The target was the putative eukaryotic translation initiation factor SUI1.

Target sequence: MFFGFDTEGIKDPFKQIGSVDNGSSASRIVHIRNHQRNGRKSVTTVQGLEESLDLKKMVRALKKEFSCNGTIIAHAEHGSIIQLQGDKRQDVVKFLEREKLVTPDQIRIHGA

Starting minibinder: MVVKAARESFKIFEELGGDEEALEDFFEIWLELLREDGELTEEIYRELLKFYLYFREIIRERRN

Backbone model:
Amino acid sequence: MFFGFDTEGIKDPFKQIGSVDNGSSASRIVHIRNHQRNGRKSVTTVQGLEESLDLKKMVRALKKEFSCNGTIIAHAEHGSIIQLQGDKRQDVVKFLEREKLVTPDQIRIHGA
Amino acid sequence: MVVKAARESFKIFEELGGDEEALEDFFEIWLELLREDGELTEEIYRELLKFYLYFREIIRERRN
């Protein structure tokens, strides 16, 4: 969906049917980190996204929009973590806010 | 638990379609996260290395 026009009945393509996590879950924090690779470019990780989200679909969209590599790390303790090639911290923030997946208060940006 | 999570992560990597450079990035970040958590033992490292080498050969065969 390119616009933010509001049509009842249109599902957010990144959310599962019947699951909308907004406003009432203020304790959820999304951590966006930049990791310096040894002798290589940096990598961005996104941790803490709601488990109801289709993260595989989200990564496919991010890879296309940012023209970068991306995958998901299934971490036993931290859950699913999105990994993107390069320093995509600001781009990810804009994407998450545009798609209304988080509010600015839920985002924590970390360096290295 | 870490090995099971690692197996799932490599399976997802293959499903999302990465190249050899992306595999190396993924492996290095995975190790870094485990190190930060204090979970990176020699046994775990060897197990992750096996997964990395296995998928690296698959990627190289597909590119050839």
């Amino acid at each position: 969906m390119f616009f933010g026009f509001d049509t009842e009945g249109i599902k957010d393509p990144f959310k599962q049917i019947g699951s909308v996590d907004n406003g009432s879950s203020a304790s959820r924090i999304v951590h966006i980190r930049n990791h310096q690779r040894n002798g290589r470019k940096s990598v961005t990780t996104v941790q803490g996204l709601e488990e109801s989200l289709d993260l595989k679909k989200m990564v496919r969209a991010l890879k296309k929009e940012f023209s970068c590599n991306g995958t998901i790390i299934a971490h036993a303790e931290h859950g699913s973590i999105i990994q993107l090639q390069g320093d995509k911290r600001q781009d990810v923030v804009k994407f998450l806010e545009r798609e209304k997946l988080v509010t600015p208060d839920q985002i924590r940006i970390h360096g290295a | 638990m870490v090995v099971k999570a690692a197996r799932e992560s490599f399976k997802i990597f293959e499903e999302l379609g990465g190249d050899e450079e992306a595999l190396e990035d993924f492996f290095e970040i995975w190790l870094e996260l485990l190190r930060e958590d204090g979970e990176l033992t020699e046994e775990i490292y060897r197990e992750l290395l096996k997964f990395y080498l296995y998928f690296r050969e698959i990627i190289r065969e597909r590119r050839n």

All structures and binding effects here were predicted by computation, and none was measured.

Evaluated Met1→Tyr/Leu16→Glu/Glu28→Gln/Ile29→Thr. This binder was predicted to bind more weakly than the starting design, which remained the working design. It had no reliable pose. Leu16, on the binder's first helix, had rested on the target's Val59, Arg60, Thr71 and Ile72, and Ile29, on the second, on its His35, Val43 and Gln83. Polar replacements may have spoiled this packing, and Gln28 could not keep the salt bridge to target Arg37.

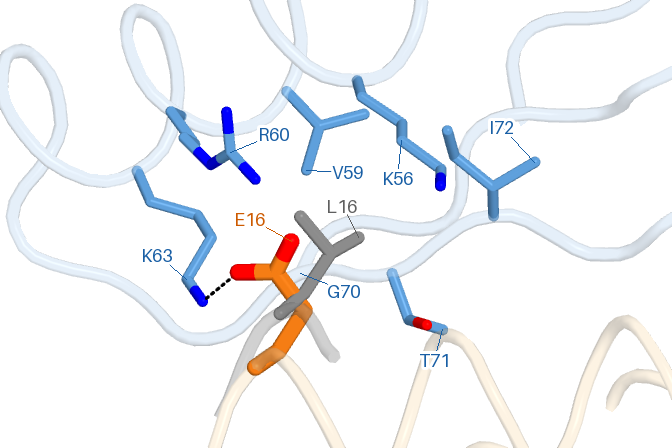
Leu16→Glu near target Val59, Arg60, Thr71 and Ile72, with the old side chain gray, the new one orange and target residues blue. Only one of the repeated predictions is pictured each time, with dashes for its possible hydrogen bonds; a bond that most other predictions lack is treated as absent in the text.

The model suggested that Leu16→Val/Trp30→Phe left affinity about where it was, so neither edit was kept. Val16 retained the target's Thr71 and a backbone hydrogen bond to its Lys63, while Phe30 held target Ile73 but lost Ala74 and His75. New contacts elsewhere, including a salt bridge from binder Asp25 to target Lys41, may have offset the smaller side chains.

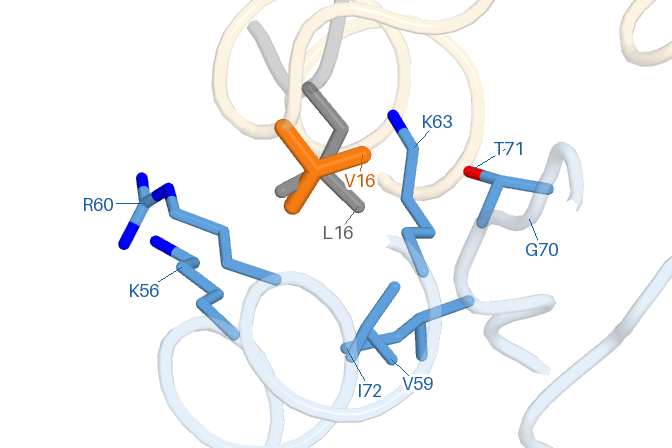
Leu16→Val beside target Val59, Lys63 and Thr71.

The Phe13→Asn/Glu21→His/Glu24→Asp mutant's predicted affinity sank below the working design's, and its placement was uncertain. Binder Glu21 had only grazed the target and Glu24 had made no lasting contact. That left the loss of Phe13's ring against target Thr71 as the likeliest cause.

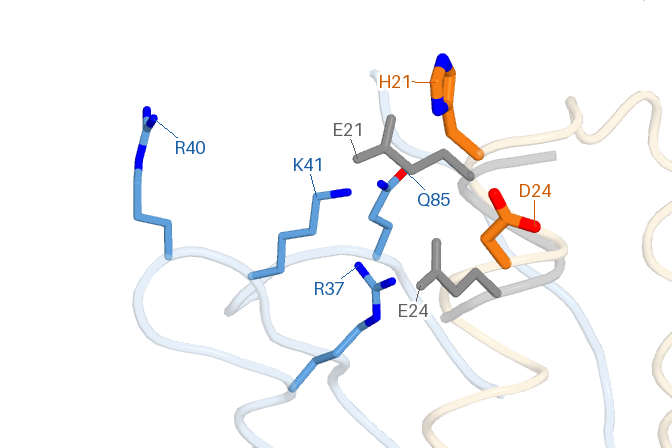
Glu21→His and Glu24→Asp with target Arg37, Arg40, Lys41 and Gln85.

Evaluated Glu15→Gln/Phe26→Met/Asp37→Lys. This binder was expected to bind about as strongly as the working design and was set aside. Gln15 replaced a salt bridge to target Lys56 with a hydrogen bond, and Met26 covered target Thr71 and Ile73 as phenylalanine had. Lys37 traded hydrogen bonds to the target's His75 and His78 for a salt bridge to its Glu77. These exchanges apparently balanced.

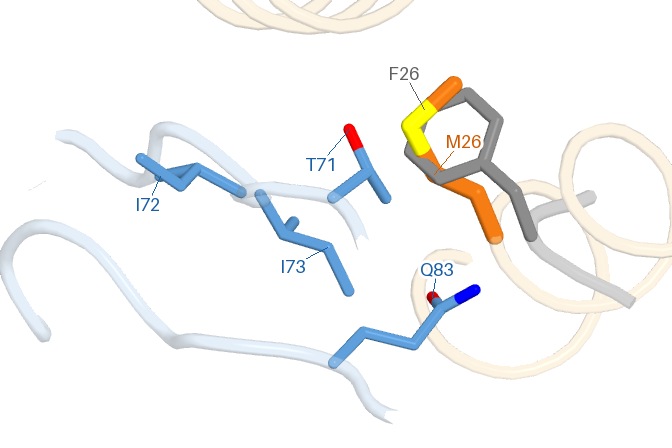
Phe26→Met beside target Thr71 and Ile73.

The model suggested that Phe13→Leu/Leu16→Ile lowered affinity. Leu13 still met target Thr71, while Ile16 kept the target's Val59 and Ile72, added packing on Lys63 and lost Arg60 and Thr71. Since the mutant with valine at 16 had lost more packing without penalty, the missing ring at 13 was a plausible cause.

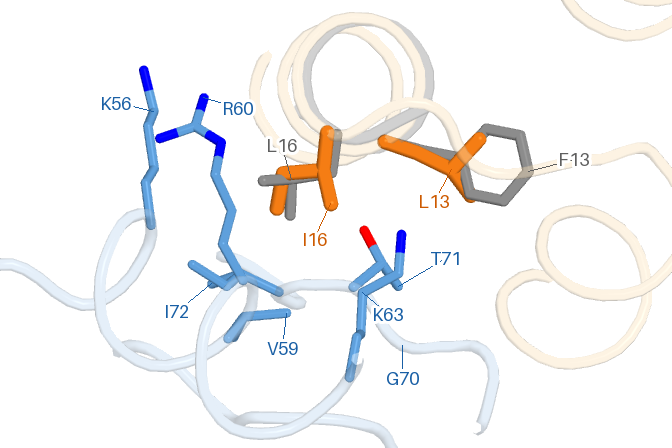
Leu16→Ile and Phe13→Leu among target Val59, Arg60, Thr71 and Ile72.

The Glu15→Asp/Leu16→His/Asp37→Pro mutant's computed affinity fell far below the working design's, with no dependable pose. Asp15 shortened the reach toward target Lys56, and His16 put a polar ring where leucine had packed. Pro37 removed the side chain that had bonded to target His75 and His78, and may have distorted the binder's second helix.

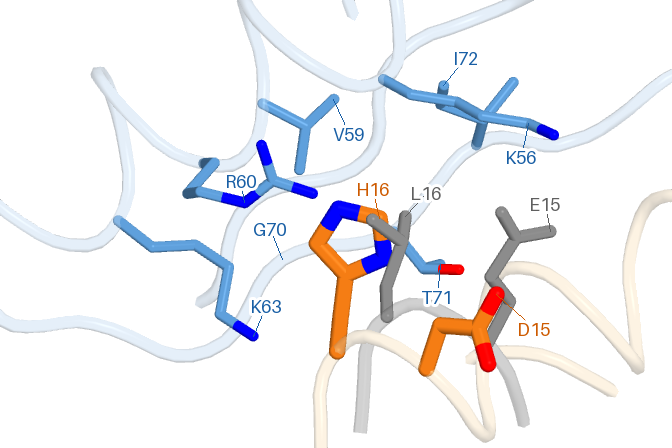
Leu16→His and Glu15→Asp near target Lys56, Val59 and Ile72.

Evaluated Glu8→Lys/Ala22→Phe. This binder was predicted to bind more strongly and became the working design. Lys8 lay against target Ala74 as glutamate had. Ala22, early in the second helix, had touched only target Asn69, whereas Phe22 spread across the target's Asn69, Gly70, Thr71, Gln83, Leu84 and Gln85. The ring probably supplied the gain by covering strand surface beyond alanine's reach, though it was not tested alone.

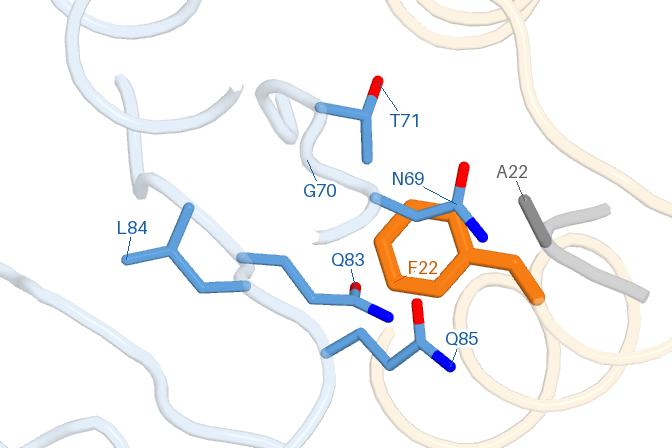
Ala22→Phe with target Asn69, Gly70, Thr71, Gln83, Leu84 and Gln85.

The model suggested that Ser9→Tyr/Gly17→Leu left affinity far lower than before, and it could not place the binder with confidence. Ser9 had hydrogen-bonded to the backbone of target Ala74, a close approach that tyrosine probably could not fit. Leu17 may also have strained the loop after the binder's first helix, where glycine had allowed a tight turn.

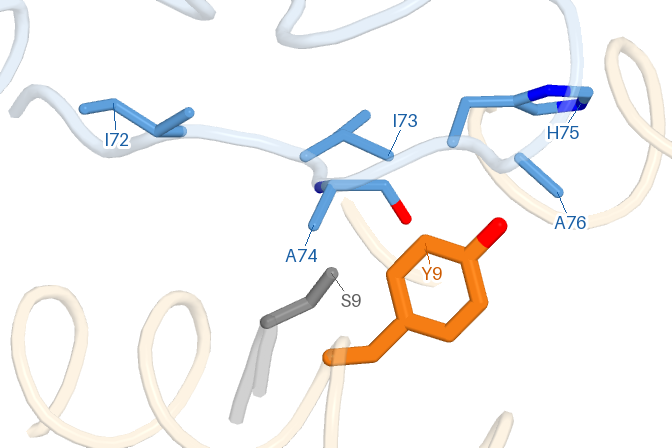
Ser9→Tyr, laid onto the earlier design's pose, near target Ile73, Ala74 and His75.

The Leu16→Tyr/Glu28→Ile/Ile29→Val/Glu39→Arg mutant's predicted affinity stayed roughly level, and the working design stood. Tyr16 packed along the target's helix and hydrogen-bonded to the backbone of its Lys56. Arg39 turned a like-charge encounter with target Glu77 into a salt bridge. Against those apparent gains, Ile28 gave up the bridge to target Arg37, and Val29 exchanged target Ile73 and Gln83 for Val43.

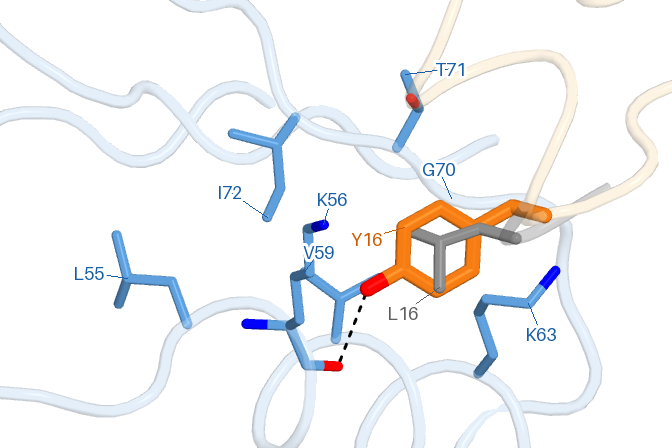
Leu16→Tyr beside target Lys56, Val59, Lys63 and Thr71.

Evaluated Ala5→Gly/Leu16→Met/Gly18→Asn/Leu33→Phe. This binder was expected to bind more strongly, and all four edits were carried forward. Flexible Met16 lay along the target's helical Lys56, Val59, Arg60 and Lys63. In the binder's loop, Gly18 had hardly reached the target, but Asn18 packed against its Asn69 and hydrogen-bonded to its Lys63 and Gly70 backbone. Phe33 met target Thr45 and Ile81 in place of Ile73 and His75, while Gly5 stayed peripheral. The new loop bonds offered a plausible explanation, but no edit was isolated.

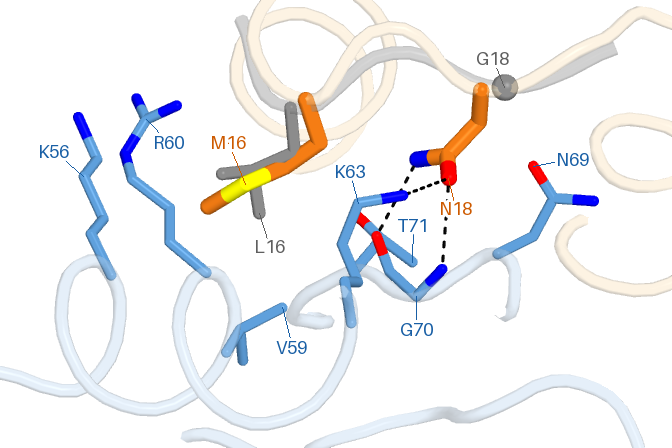
Leu16→Met and Gly18→Asn with target Val59, Lys63, Asn69 and Gly70.

The model suggested that Glu21→Gln/Phe22→Leu cut affinity sharply. Gln21 still touched target Lys41 but lost the salt bridge. Leu22 kept only target Asn69 and Gly70, releasing Thr71 and the strand from Gln83 to Gln85. Leucine seemed too small to span the surface the ring had covered.

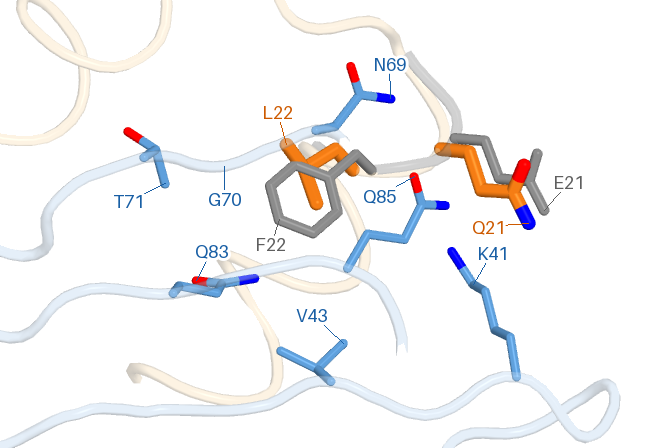
Phe22→Leu and Glu21→Gln near target Lys41, Asn69, Gly70 and Gln83.

The Ile12→Ala/Asp19→Glu mutant's modelled affinity dropped far below the working design's, and no convincing pose emerged. Binder Ile12 had packed between target Lys56 and Ile72, where alanine would probably leave a gap. The longer Glu19 may also have disrupted the loop's hydrogen bond to target Asn69.

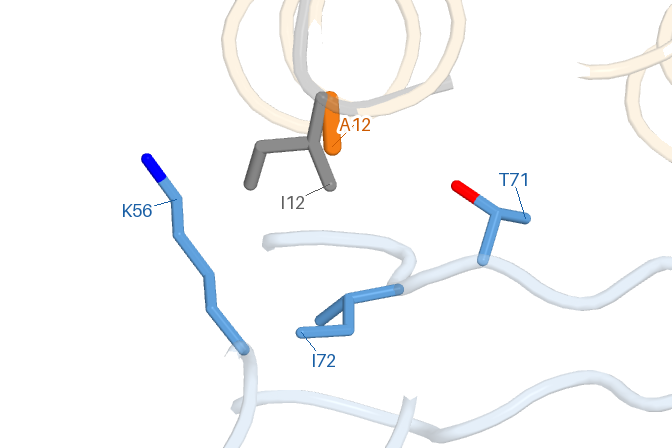
Ile12→Ala, laid onto the earlier design's pose, beside target Lys56, Thr71 and Ile72.

Evaluated Ile12→Val/Asn18→His/Phe22→Ala/Asp25→His. This binder was predicted to bind far more weakly than the working design, and its pose was unresolved. Val12 and Ala22 removed nonpolar bulk, His18 altered the loop's hydrogen-bonding side chain, and His25 removed the charge paired with target Arg37 and Lys41. Any of these could have contributed.

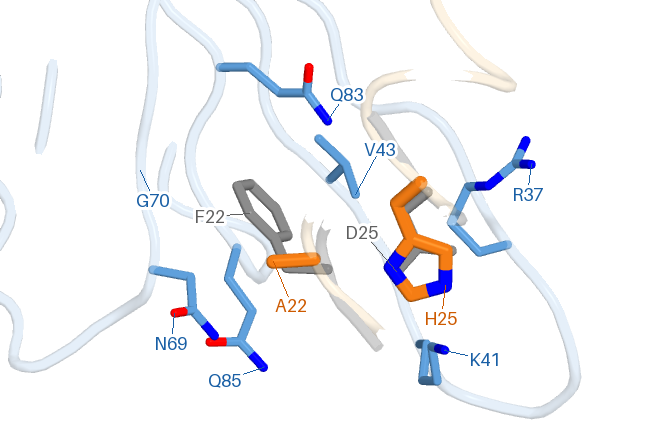
Phe22→Ala and Asp25→His, laid onto the earlier design's pose, near target Arg37, Lys41, Asn69 and Gln83.

The model suggested that Ile12→Leu/Phe26→Val raised affinity, and this mutant became the working design. Both side chains kept their target partners, Lys56 and Ile72 for Leu12 and Thr71, Ile73 and Gln83 for Val26. Elsewhere, binder Ser9 gained packing on target Ile73, and binder Trp30 and Phe33 on target His75, though some polar bonds from the first helix disappeared. The smaller valine may have let the helices settle differently, but the contacts did not clearly explain the gain.

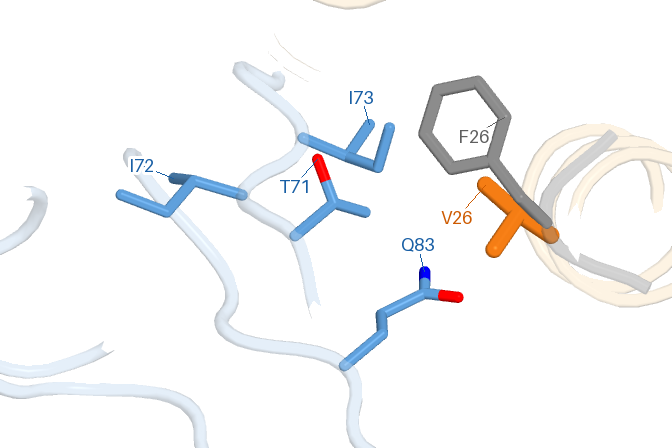
Phe26→Val beside target Thr71, Ile73 and Gln83.

The Asp25→Trp/Ile29→Tyr/Trp30→Ile/Asp37→Ser mutant's predicted affinity sank far below the working design's, without a trustworthy pose. All four edits lay on the binder's second helix. Trp25 removed the salt bridges to target Arg37 and Lys41 and, with Tyr29, may have crowded target Val43. Ile30 and Ser37 shrank side chains that had met target His75 and His78, respectively.

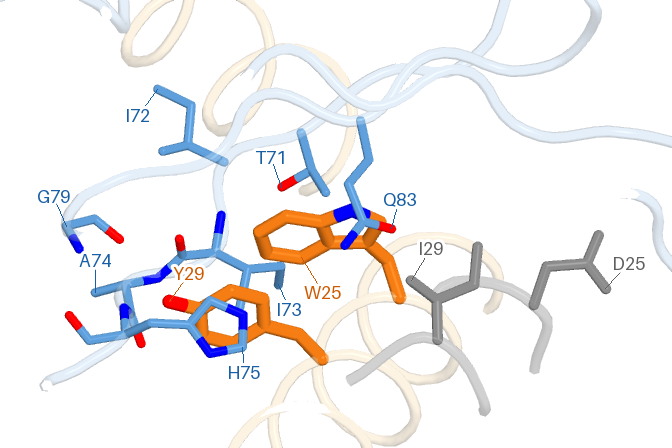
Asp25→Trp and Ile29→Tyr, laid onto the earlier design's pose, with target Thr71, Ile73, His75 and Gln83.

Evaluated Glu14→Phe/Lys50→Met/Arg63→Glu. This binder was expected to bind more strongly, and it replaced the working design. None of these binder positions, one on the first helix and two on the third, touched the target steadily before or after. Binder Met16 regained its backbone hydrogen bond to target Lys63, but the contacts otherwise left the improvement unexplained.

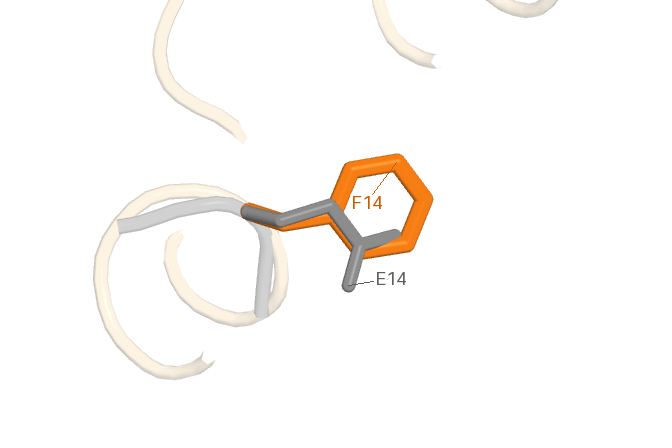
Glu14→Phe, with no target residue near enough to be drawn.

The model suggested that Asp25→Gln/Glu28→Leu left affinity lower than before. Gln25 stayed on target Val43 and hydrogen-bonded to the target's Gln85 and Lys41 backbone, but lost the salt bridge to Lys41. Leu28 lost the bridge to target Arg37 and only brushed it. This basic patch seemed to prefer acids, although the earlier mutant with Ile28 had tolerated losing one of them.

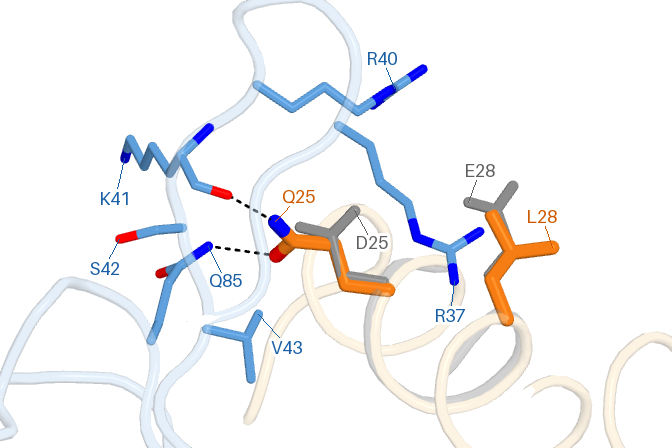
Asp25→Gln and Glu28→Leu with target Arg37, Lys41, Val43 and Gln85.

The Gly5→Asn/Phe13→Ala/Phe22→Leu/Phe33→Leu mutant's computed affinity fell far below the working design's. Asn5 gained packing on target Ala74, and Ala13 still touched target Thr71. However, Leu22 again let go of the target's Gln83 to Gln85 stretch, along with Val43, and Leu33 kept target His75 but lost His35 and Ile81. Removing three rings together probably cost too much buried surface.

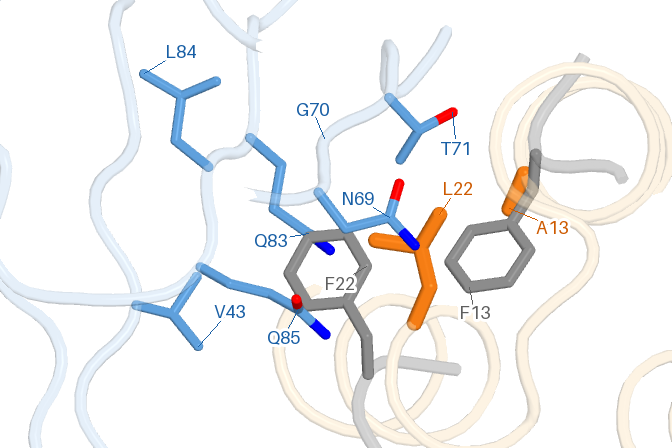
Phe22→Leu and Phe13→Ala near target Asn69, Thr71, Gln83 and Gln85.

The best design overall was the one completed by Glu14→Phe/Lys50→Met/Arg63→Glu. It also carried Ala5→Gly, Glu8→Lys, Ile12→Leu, Leu16→Met, Gly18→Asn, Ala22→Phe, Phe26→Val and Leu33→Phe. It was predicted to bind far better than the starting design, with a confidently modelled interface.

Final sequence: MVVKGARKSFKLFFEMGNDEEFLEDVFEIWLEFLREDGELTEEIYRELLMFYLYFREIIREREN

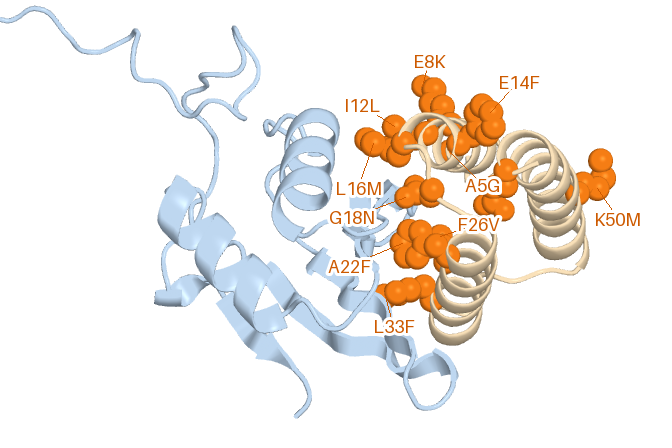
The whole final complex, with the target pale blue, the binder pale orange and side chains that differ from the start as orange spheres.

The predictions favored a binder whose first two helices covered the target's strands and neighboring helix. On the first, they favored a small Ser9 bonding to the target's Ala74 backbone, Leu12 between its Lys56 and Ile72, Phe13 on its Thr71, and a flexible Met16 along its helix. In the binder's loop, Asn18 and Asp19 supplied hydrogen bonds around target Lys63, Asn69 and Gly70. On the second helix, Phe22 spanned the target's Asn69 to Gln85 surface, valine sufficed at 26, and Ile29, Trp30 and Phe33 continued the packing toward target His35, Ile73, His75 and Ile81. Acids at binder positions 21, 25, 28 and 32 complemented target Arg37 and Lys41, and binder Asp37 bonded to target His78.

The predictions disfavored mutants that shrank binder position 12, replaced the rings at 13 or 22, removed the acid at 25, put glutamate or histidine at 16, or added bulk at 9, 17 or 29. Because every mutant combined edits, these remained inferences about individual positions.